Client: The target is a CheW-like domain-containing protein: MSNQNCTLLCFFLADRRFAIPLTNVESVIRAVAVSSVPDANEFFHGVFDFHGEIMPVLNLRKRFGLPSKPIEINDRFIIVSSNVGMFAMVVDEVEEIRKPPEEDISCVDVSLSSPDRSNDLKKLPFLSNEDGVIAIYDVKILLNSEIELQLKQIFETQNKASI

The starting minibinder, 73 residues long, is: GIEELIFALATALVKQDEKKTEELIKEFKDKGFKDLAERLEKLGKEWIKKGYFDRKIFDKILEVLEEIADRDN

Where do they meet?

Consultant: Mostly along the target strands around Val28 and Ile97. All structures and outcomes here are computed, with nothing measured. The binder's first helix lays Phe7, Ala10, Thr11, Val14 and Lys15 along target Val94 to Lys99. Its loop residues Tyr52 and Phe53 lie around target Ser27. From its fourth helix, Arg55 forms a salt bridge with target Glu26, and Phe58 rests on target Leu22.

Client: The first trial is Phe53Tyr/Asp59Phe. Phe53 contacts target Leu22, Ser27, Val28 and Ile97, while Asp59 grazes target Gln4.

Consultant: It scores far below the start, which remains the working design. The binder cannot be placed reliably, so contacts cannot tell us which mutation matters.

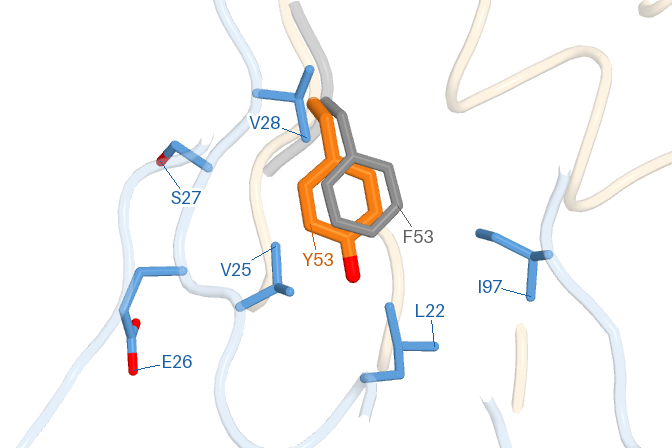
Phe53Tyr near target Leu22, Val28 and Ile97, with the old side chain gray, the new one orange and target residues blue. Here and below, any dashes link polar atoms that lie close in one sampled model; the text counts only contacts that most of the models share.

Client: What about Ala69Glu? This fourth-helix alanine has no lasting target contact.

Consultant: It scores above the start and becomes the working design. Glu69 only brushes target Ser2, which hardly explains the gain.

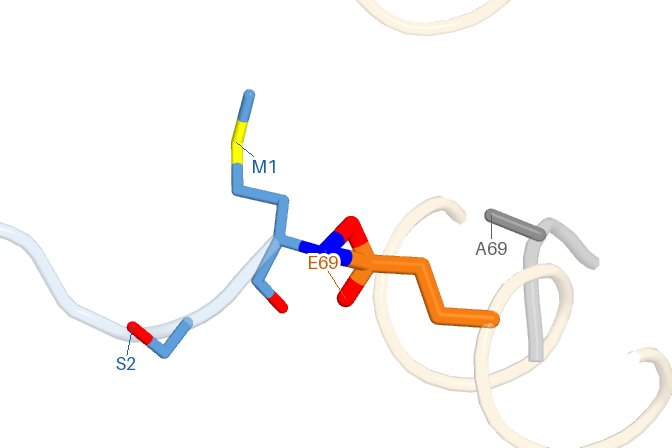
Ala69Glu beside target Met1 and Ser2.

Client: And Ala10Met/Glu66Asp? Ala10 touches target Ile97; Glu66, in the fourth helix, has no regular partner.

Consultant: The pair scores above the working design, and both carry forward. Met10 stays against target Ile97, and Asp66 remains free. Binder Phe53 trades target Ile97 for Val25, while binder Arg55 loses its salt bridge and hydrogen-bonds to the backbone of target Leu22. Methionine may fill hydrophobic space better, though its effect is not isolated.

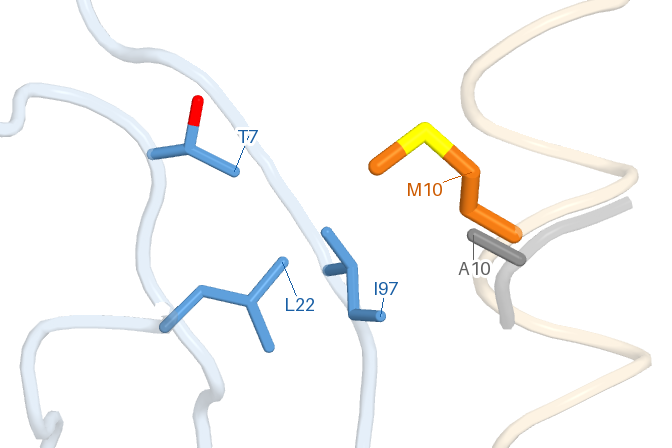
Ala10Met with target Thr7, Leu22 and Ile97.

Client: Next is Glu41Met/Phe58Leu. Glu41, in the third helix, is off the interface; Phe58 lies against target Leu22 and Ile97.

Consultant: This scores below the working design. Leu58 keeps only target Leu22, and Met41 engages nothing. The smaller leucine may cover this hydrophobic patch less well.

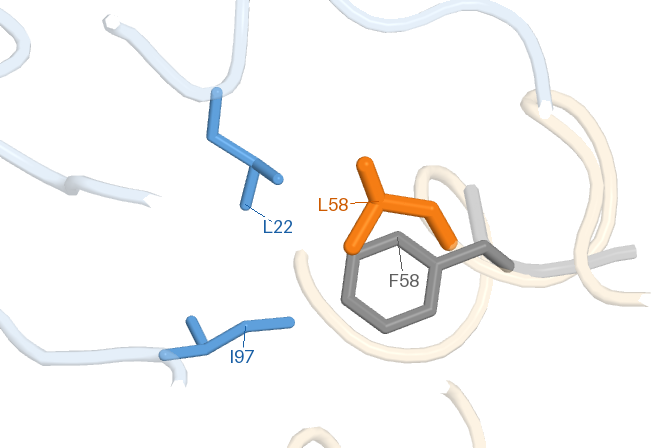
Phe58Leu with target Leu22 and Ile97.

Client: How about Phe7Glu/Met10Asn? Phe7 spans target Ile97, Arg98 and Lys99, and Met10 shares that isoleucine.

Consultant: It scores far below. Glu7 loses hold of the target, although Asn10 still meets target Ile97. Polar groups probably suit that nonpolar surface poorly, even with positive charges nearby.

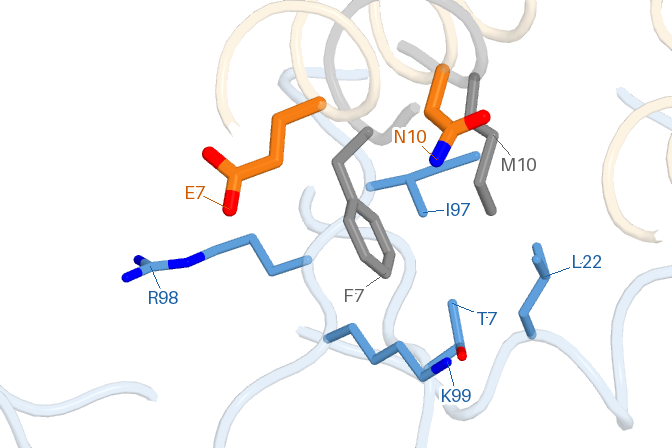
Phe7Glu/Met10Asn near target Ile97, Arg98 and Lys99.

Client: Phe7Tyr/Arg55Asn changes that same ring, plus the arginine that hydrogen-bonds to the target backbone at Leu22, Val25 and Glu26.

Consultant: The result scores far below the working design. Tyr7 touches target Thr7 and Lys99. Asn55 bonds to target Glu26 but loses Leu22 and Val25, plausibly because it is too short. Either mutation could be responsible.

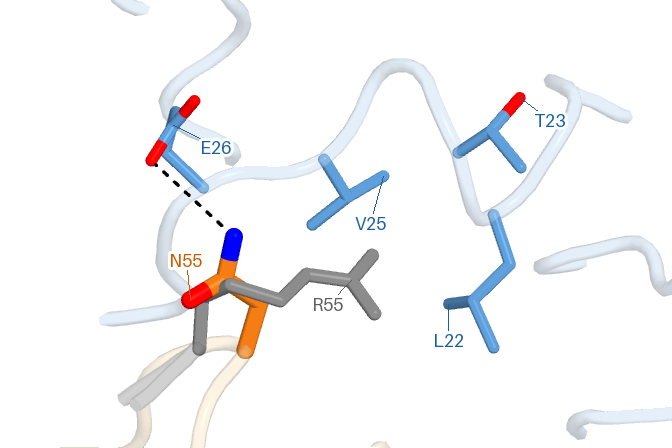
Arg55Asn with target Leu22, Val25 and Glu26.

Client: And Phe7Tyr/Met10Tyr, where both old residues meet target Ile97?

Consultant: That scores far below too. Both tyrosines keep their predecessors' partners, so the contacts offer no explanation. Crowding by a rigid ring at position 10 is one possibility.

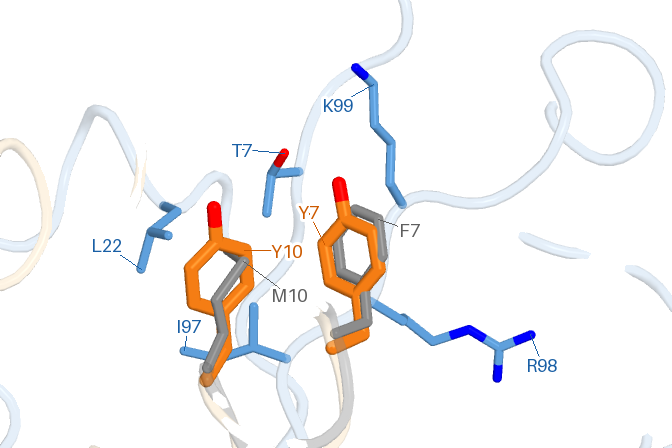
Phe7Tyr/Met10Tyr around target Ile97, Arg98 and Lys99.

Client: What does Phe7Thr do alone, replacing the ring over target Ile97 to Lys99?

Consultant: It scores far below the working design. Thr7 retains only target Lys99. Binder Lys15 loses a salt bridge to target Glu93, while binder Glu69 gains one to target Lys99. This single mutation suggests that the ring's broad coverage matters.

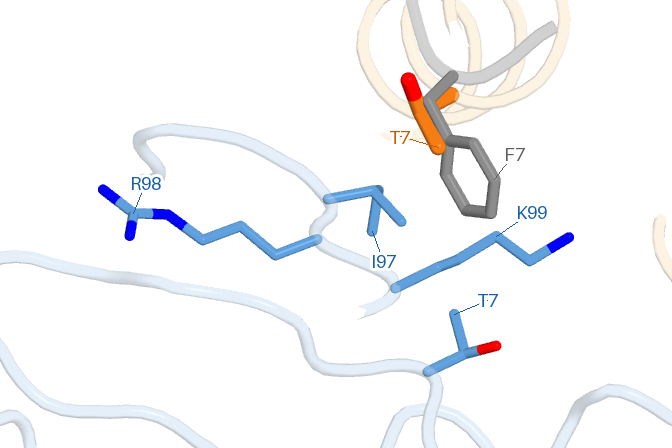
Phe7Thr beside target Ile97, Arg98 and Lys99.

Client: Then comes Phe53Pro/Arg55Lys. Phe53 lies along target Val25 to Val28, and the two old residues pair their backbones with target Val28 and Glu26, respectively.

Consultant: This variant scores far below, with no dependable binding position. Proline lacks a backbone NH and could disrupt the pairing, while lysine offers fewer hydrogen-bond donors than arginine.

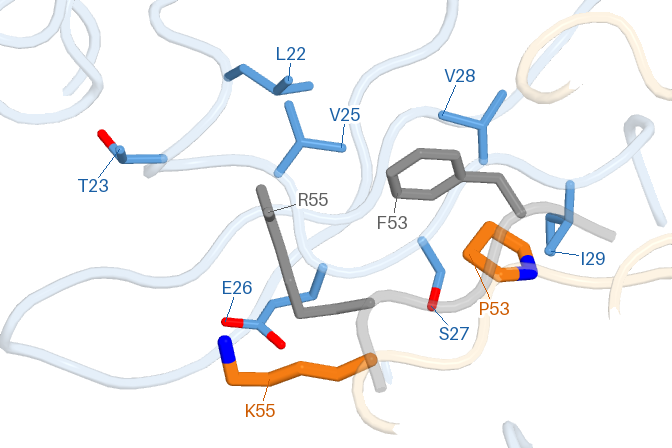
Phe53Pro/Arg55Lys laid onto the earlier design's pose, near target Glu26 and Val28.

Client: What of Phe53Tyr/Phe58Leu, changing the rings on target Val25 to Val28 and on target Leu22 and Ile97?

Consultant: Together they score far below the working design. Tyr53 keeps only target Val28, backbone bond included, and Leu58 only target Leu22. Poorer packing at either position could explain it.

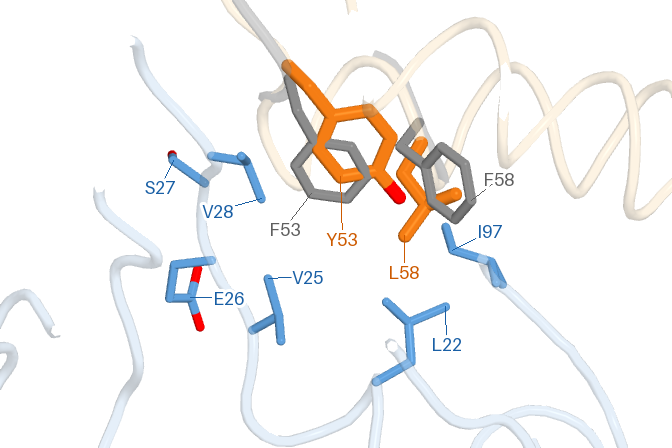
Phe53Tyr/Phe58Leu with target Leu22, Val28 and Ile97.

Client: Next is Phe7Trp/Tyr52Asp. Phe7 covers target Ile97 to Lys99; Tyr52 contacts target Ser27, Ile29 and Phe50 and hydrogen-bonds to target His51.

Consultant: It scores far below, and the binder's placement is uncertain. Tryptophan may be too bulky, or aspartate may fail to replace the tyrosine's broad surface.

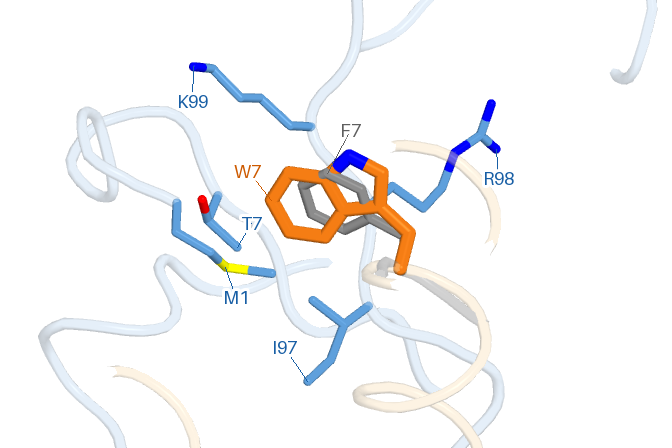
Phe7Trp near target Ile97, Arg98 and Lys99.

Client: And Phe7Val/Met10Leu, in the pair flanking target Ile97?

Consultant: That trial scores far below the working design. Leu10 still touches target Ile97, but Val7 reaches only target Lys99, and binder Val14 loses target Val28. Hydrophobicity without the reach seems insufficient.

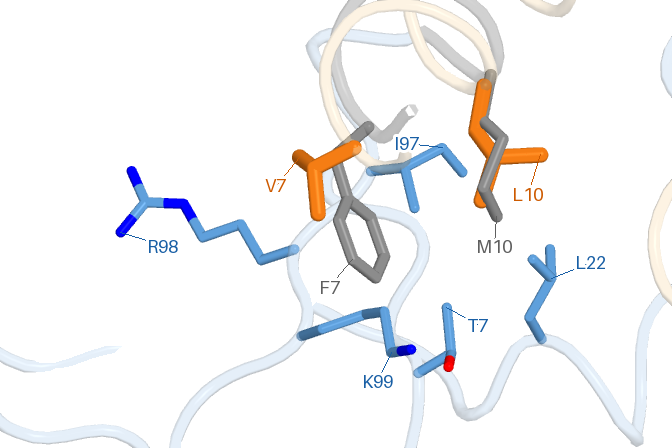
Phe7Val/Met10Leu with target Ile97 and Lys99.

Client: Tyr52Ala/Phe53Tyr alters both loop rings, which cover target Val25 to Ile29, Phe50 and His51.

Consultant: It scores far below, and no convincing complex emerges. Losing the ring at 52 could be costly, and every variant with Tyr53 has fallen, though always alongside another mutation.

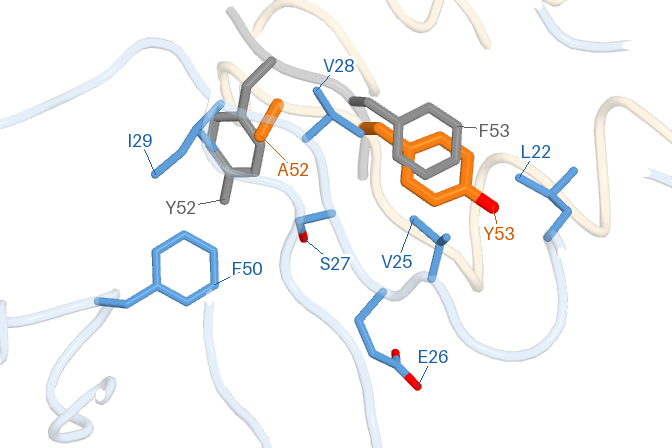
Tyr52Ala/Phe53Tyr near target Ser27, Val28, Ile29 and Phe50.

Client: How about Thr11Met/Phe53Leu? Thr11 touches target Glu96 and hydrogen-bonds to the backbone of target Ile97; Phe53 pairs with target Val28.

Consultant: This also scores far below, without a reliable placement. Methionine lacks threonine's hydroxyl and leucine lacks the flat ring, and either loss might matter.

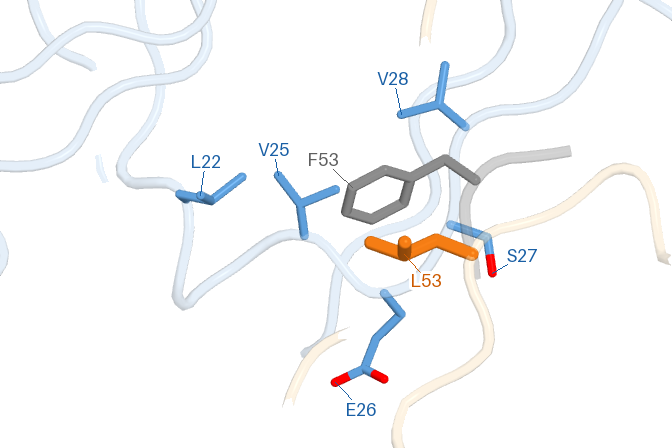
Phe53Leu laid onto the earlier design's pose, beside target Val25 to Val28.

Client: And Phe7Tyr/Glu22Lys? Phe7 lies over target Ile97 to Lys99, while binder Glu22, in the second helix, is off the interface.

Consultant: It scores above the working design, and both mutations are kept. Tyr7 holds the same partners and Lys22 finds none, so contacts do not say which helps. Tyrosine evidently can fit at 7, which casts suspicion on its earlier companions, Arg55Asn and Met10Tyr.

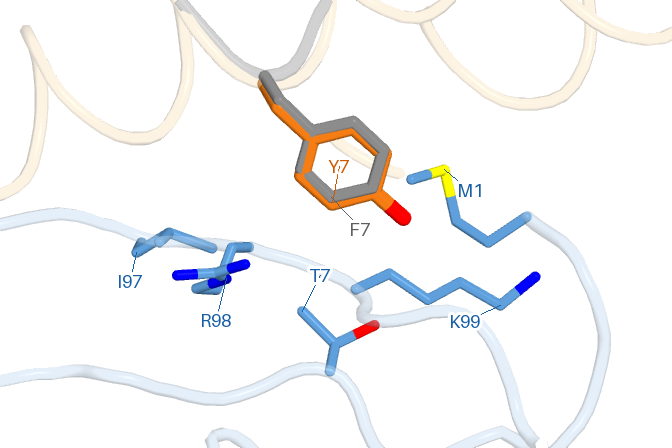
Phe7Tyr with target Ile97, Arg98 and Lys99.

Client: What about Asp59Asn? This fourth-helix aspartate now has no persistent target contact.

Consultant: It scores about level with the working design and is not adopted. Asn59 is equally unengaged, so the charge here seems to matter little.

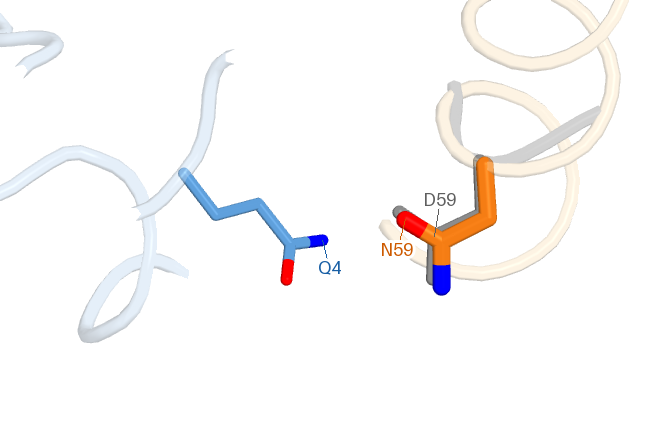
Asp59Asn near target Gln4.

Client: Next is Lys26Gln/Phe58Leu. Binder Lys26, in the second helix, has no target partner; Phe58 rests on target Leu22.

Consultant: The pair scores far below. Gln26 stays free and Leu58 keeps target Leu22, but binder Tyr52 and Phe53 lose target Ser27, and Phe53 also loses target Val25. Every variant with Leu58 drops, suggesting that the ring helps seat the binder, though that mutation never appears alone.

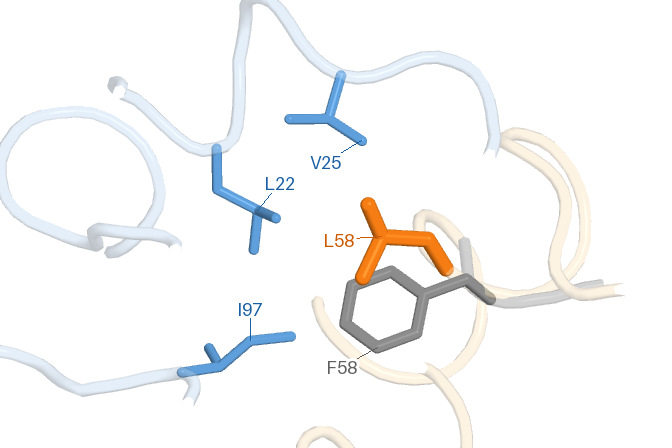
Phe58Leu beside target Leu22, Val25 and Ile97.

Client: And Gly44Ala/Asp59Asn? Neither Gly44, in the third helix, nor Asp59 holds on to the target.

Consultant: It scores below the working design. Neither new residue engages the target, yet binder Val14 loses target Leu9 and binder Lys15 its bond to target Val94. Since Asp59Asn alone is neutral, Gly44Ala is the likelier cause, perhaps by shifting the binder's helices.

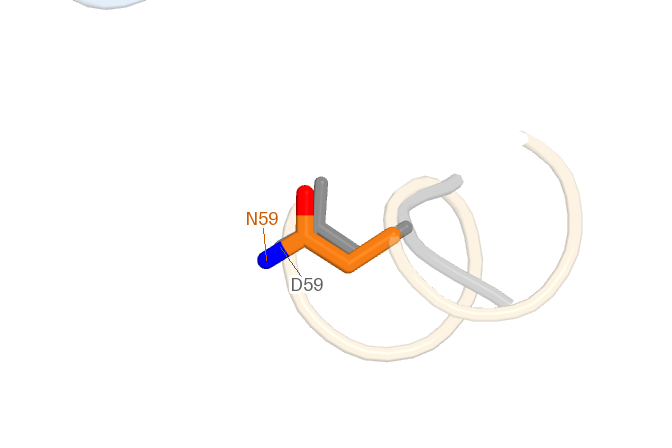
Asp59Asn, with no target residue close enough to draw.

Client: Which design is best overall?

Consultant: The one carrying Phe7Tyr/Ala10Met/Glu22Lys/Glu66Asp/Ala69Glu. It scores far above the start and has a confidently predicted interface, where Asp66 now touches target Met1. Its sequence is: GIEELIYALMTALVKQDEKKTKELIKEFKDKGFKDLAERLEKLGKEWIKKGYFDRKIFDKILEVLDEIEDRDN

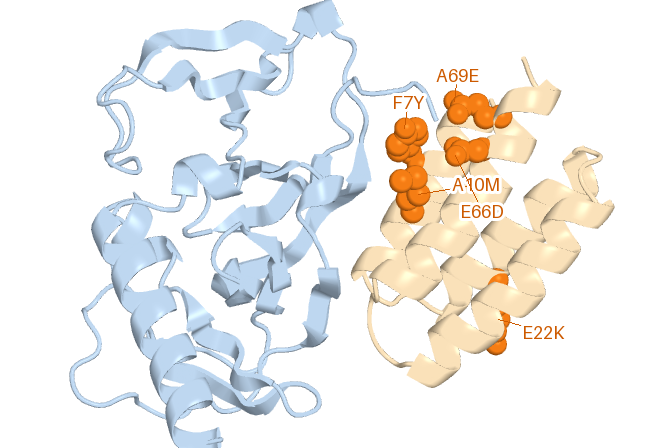
The whole final complex, target pale blue and binder pale orange, with side chains that differ from the start as orange spheres.

Client: So what does this target want from a binder?

Consultant: The predictions favor hydrophobic cover over its strands, with hydrogen bonds to their backbone. In the binder's first helix, that means tyrosine or phenylalanine at 7 across target Ile97 to Lys99, flexible Met10 and compact Val14 against target Ile97, and Thr11 and Lys15 bonding to the target backbone. Further along, they favor Tyr52 by target His51, Phe53 paired with target Val28, the long Arg55 reaching the target backbone at Leu22 and Val25, and Phe58 on target Leu22.

They disfavor small or acidic residues at 7, leucine at 58, replacements at 52, 53 or 55, and probably alanine at 44. Most of those warnings rest on paired mutations, so the firmest is to keep a ring at 7.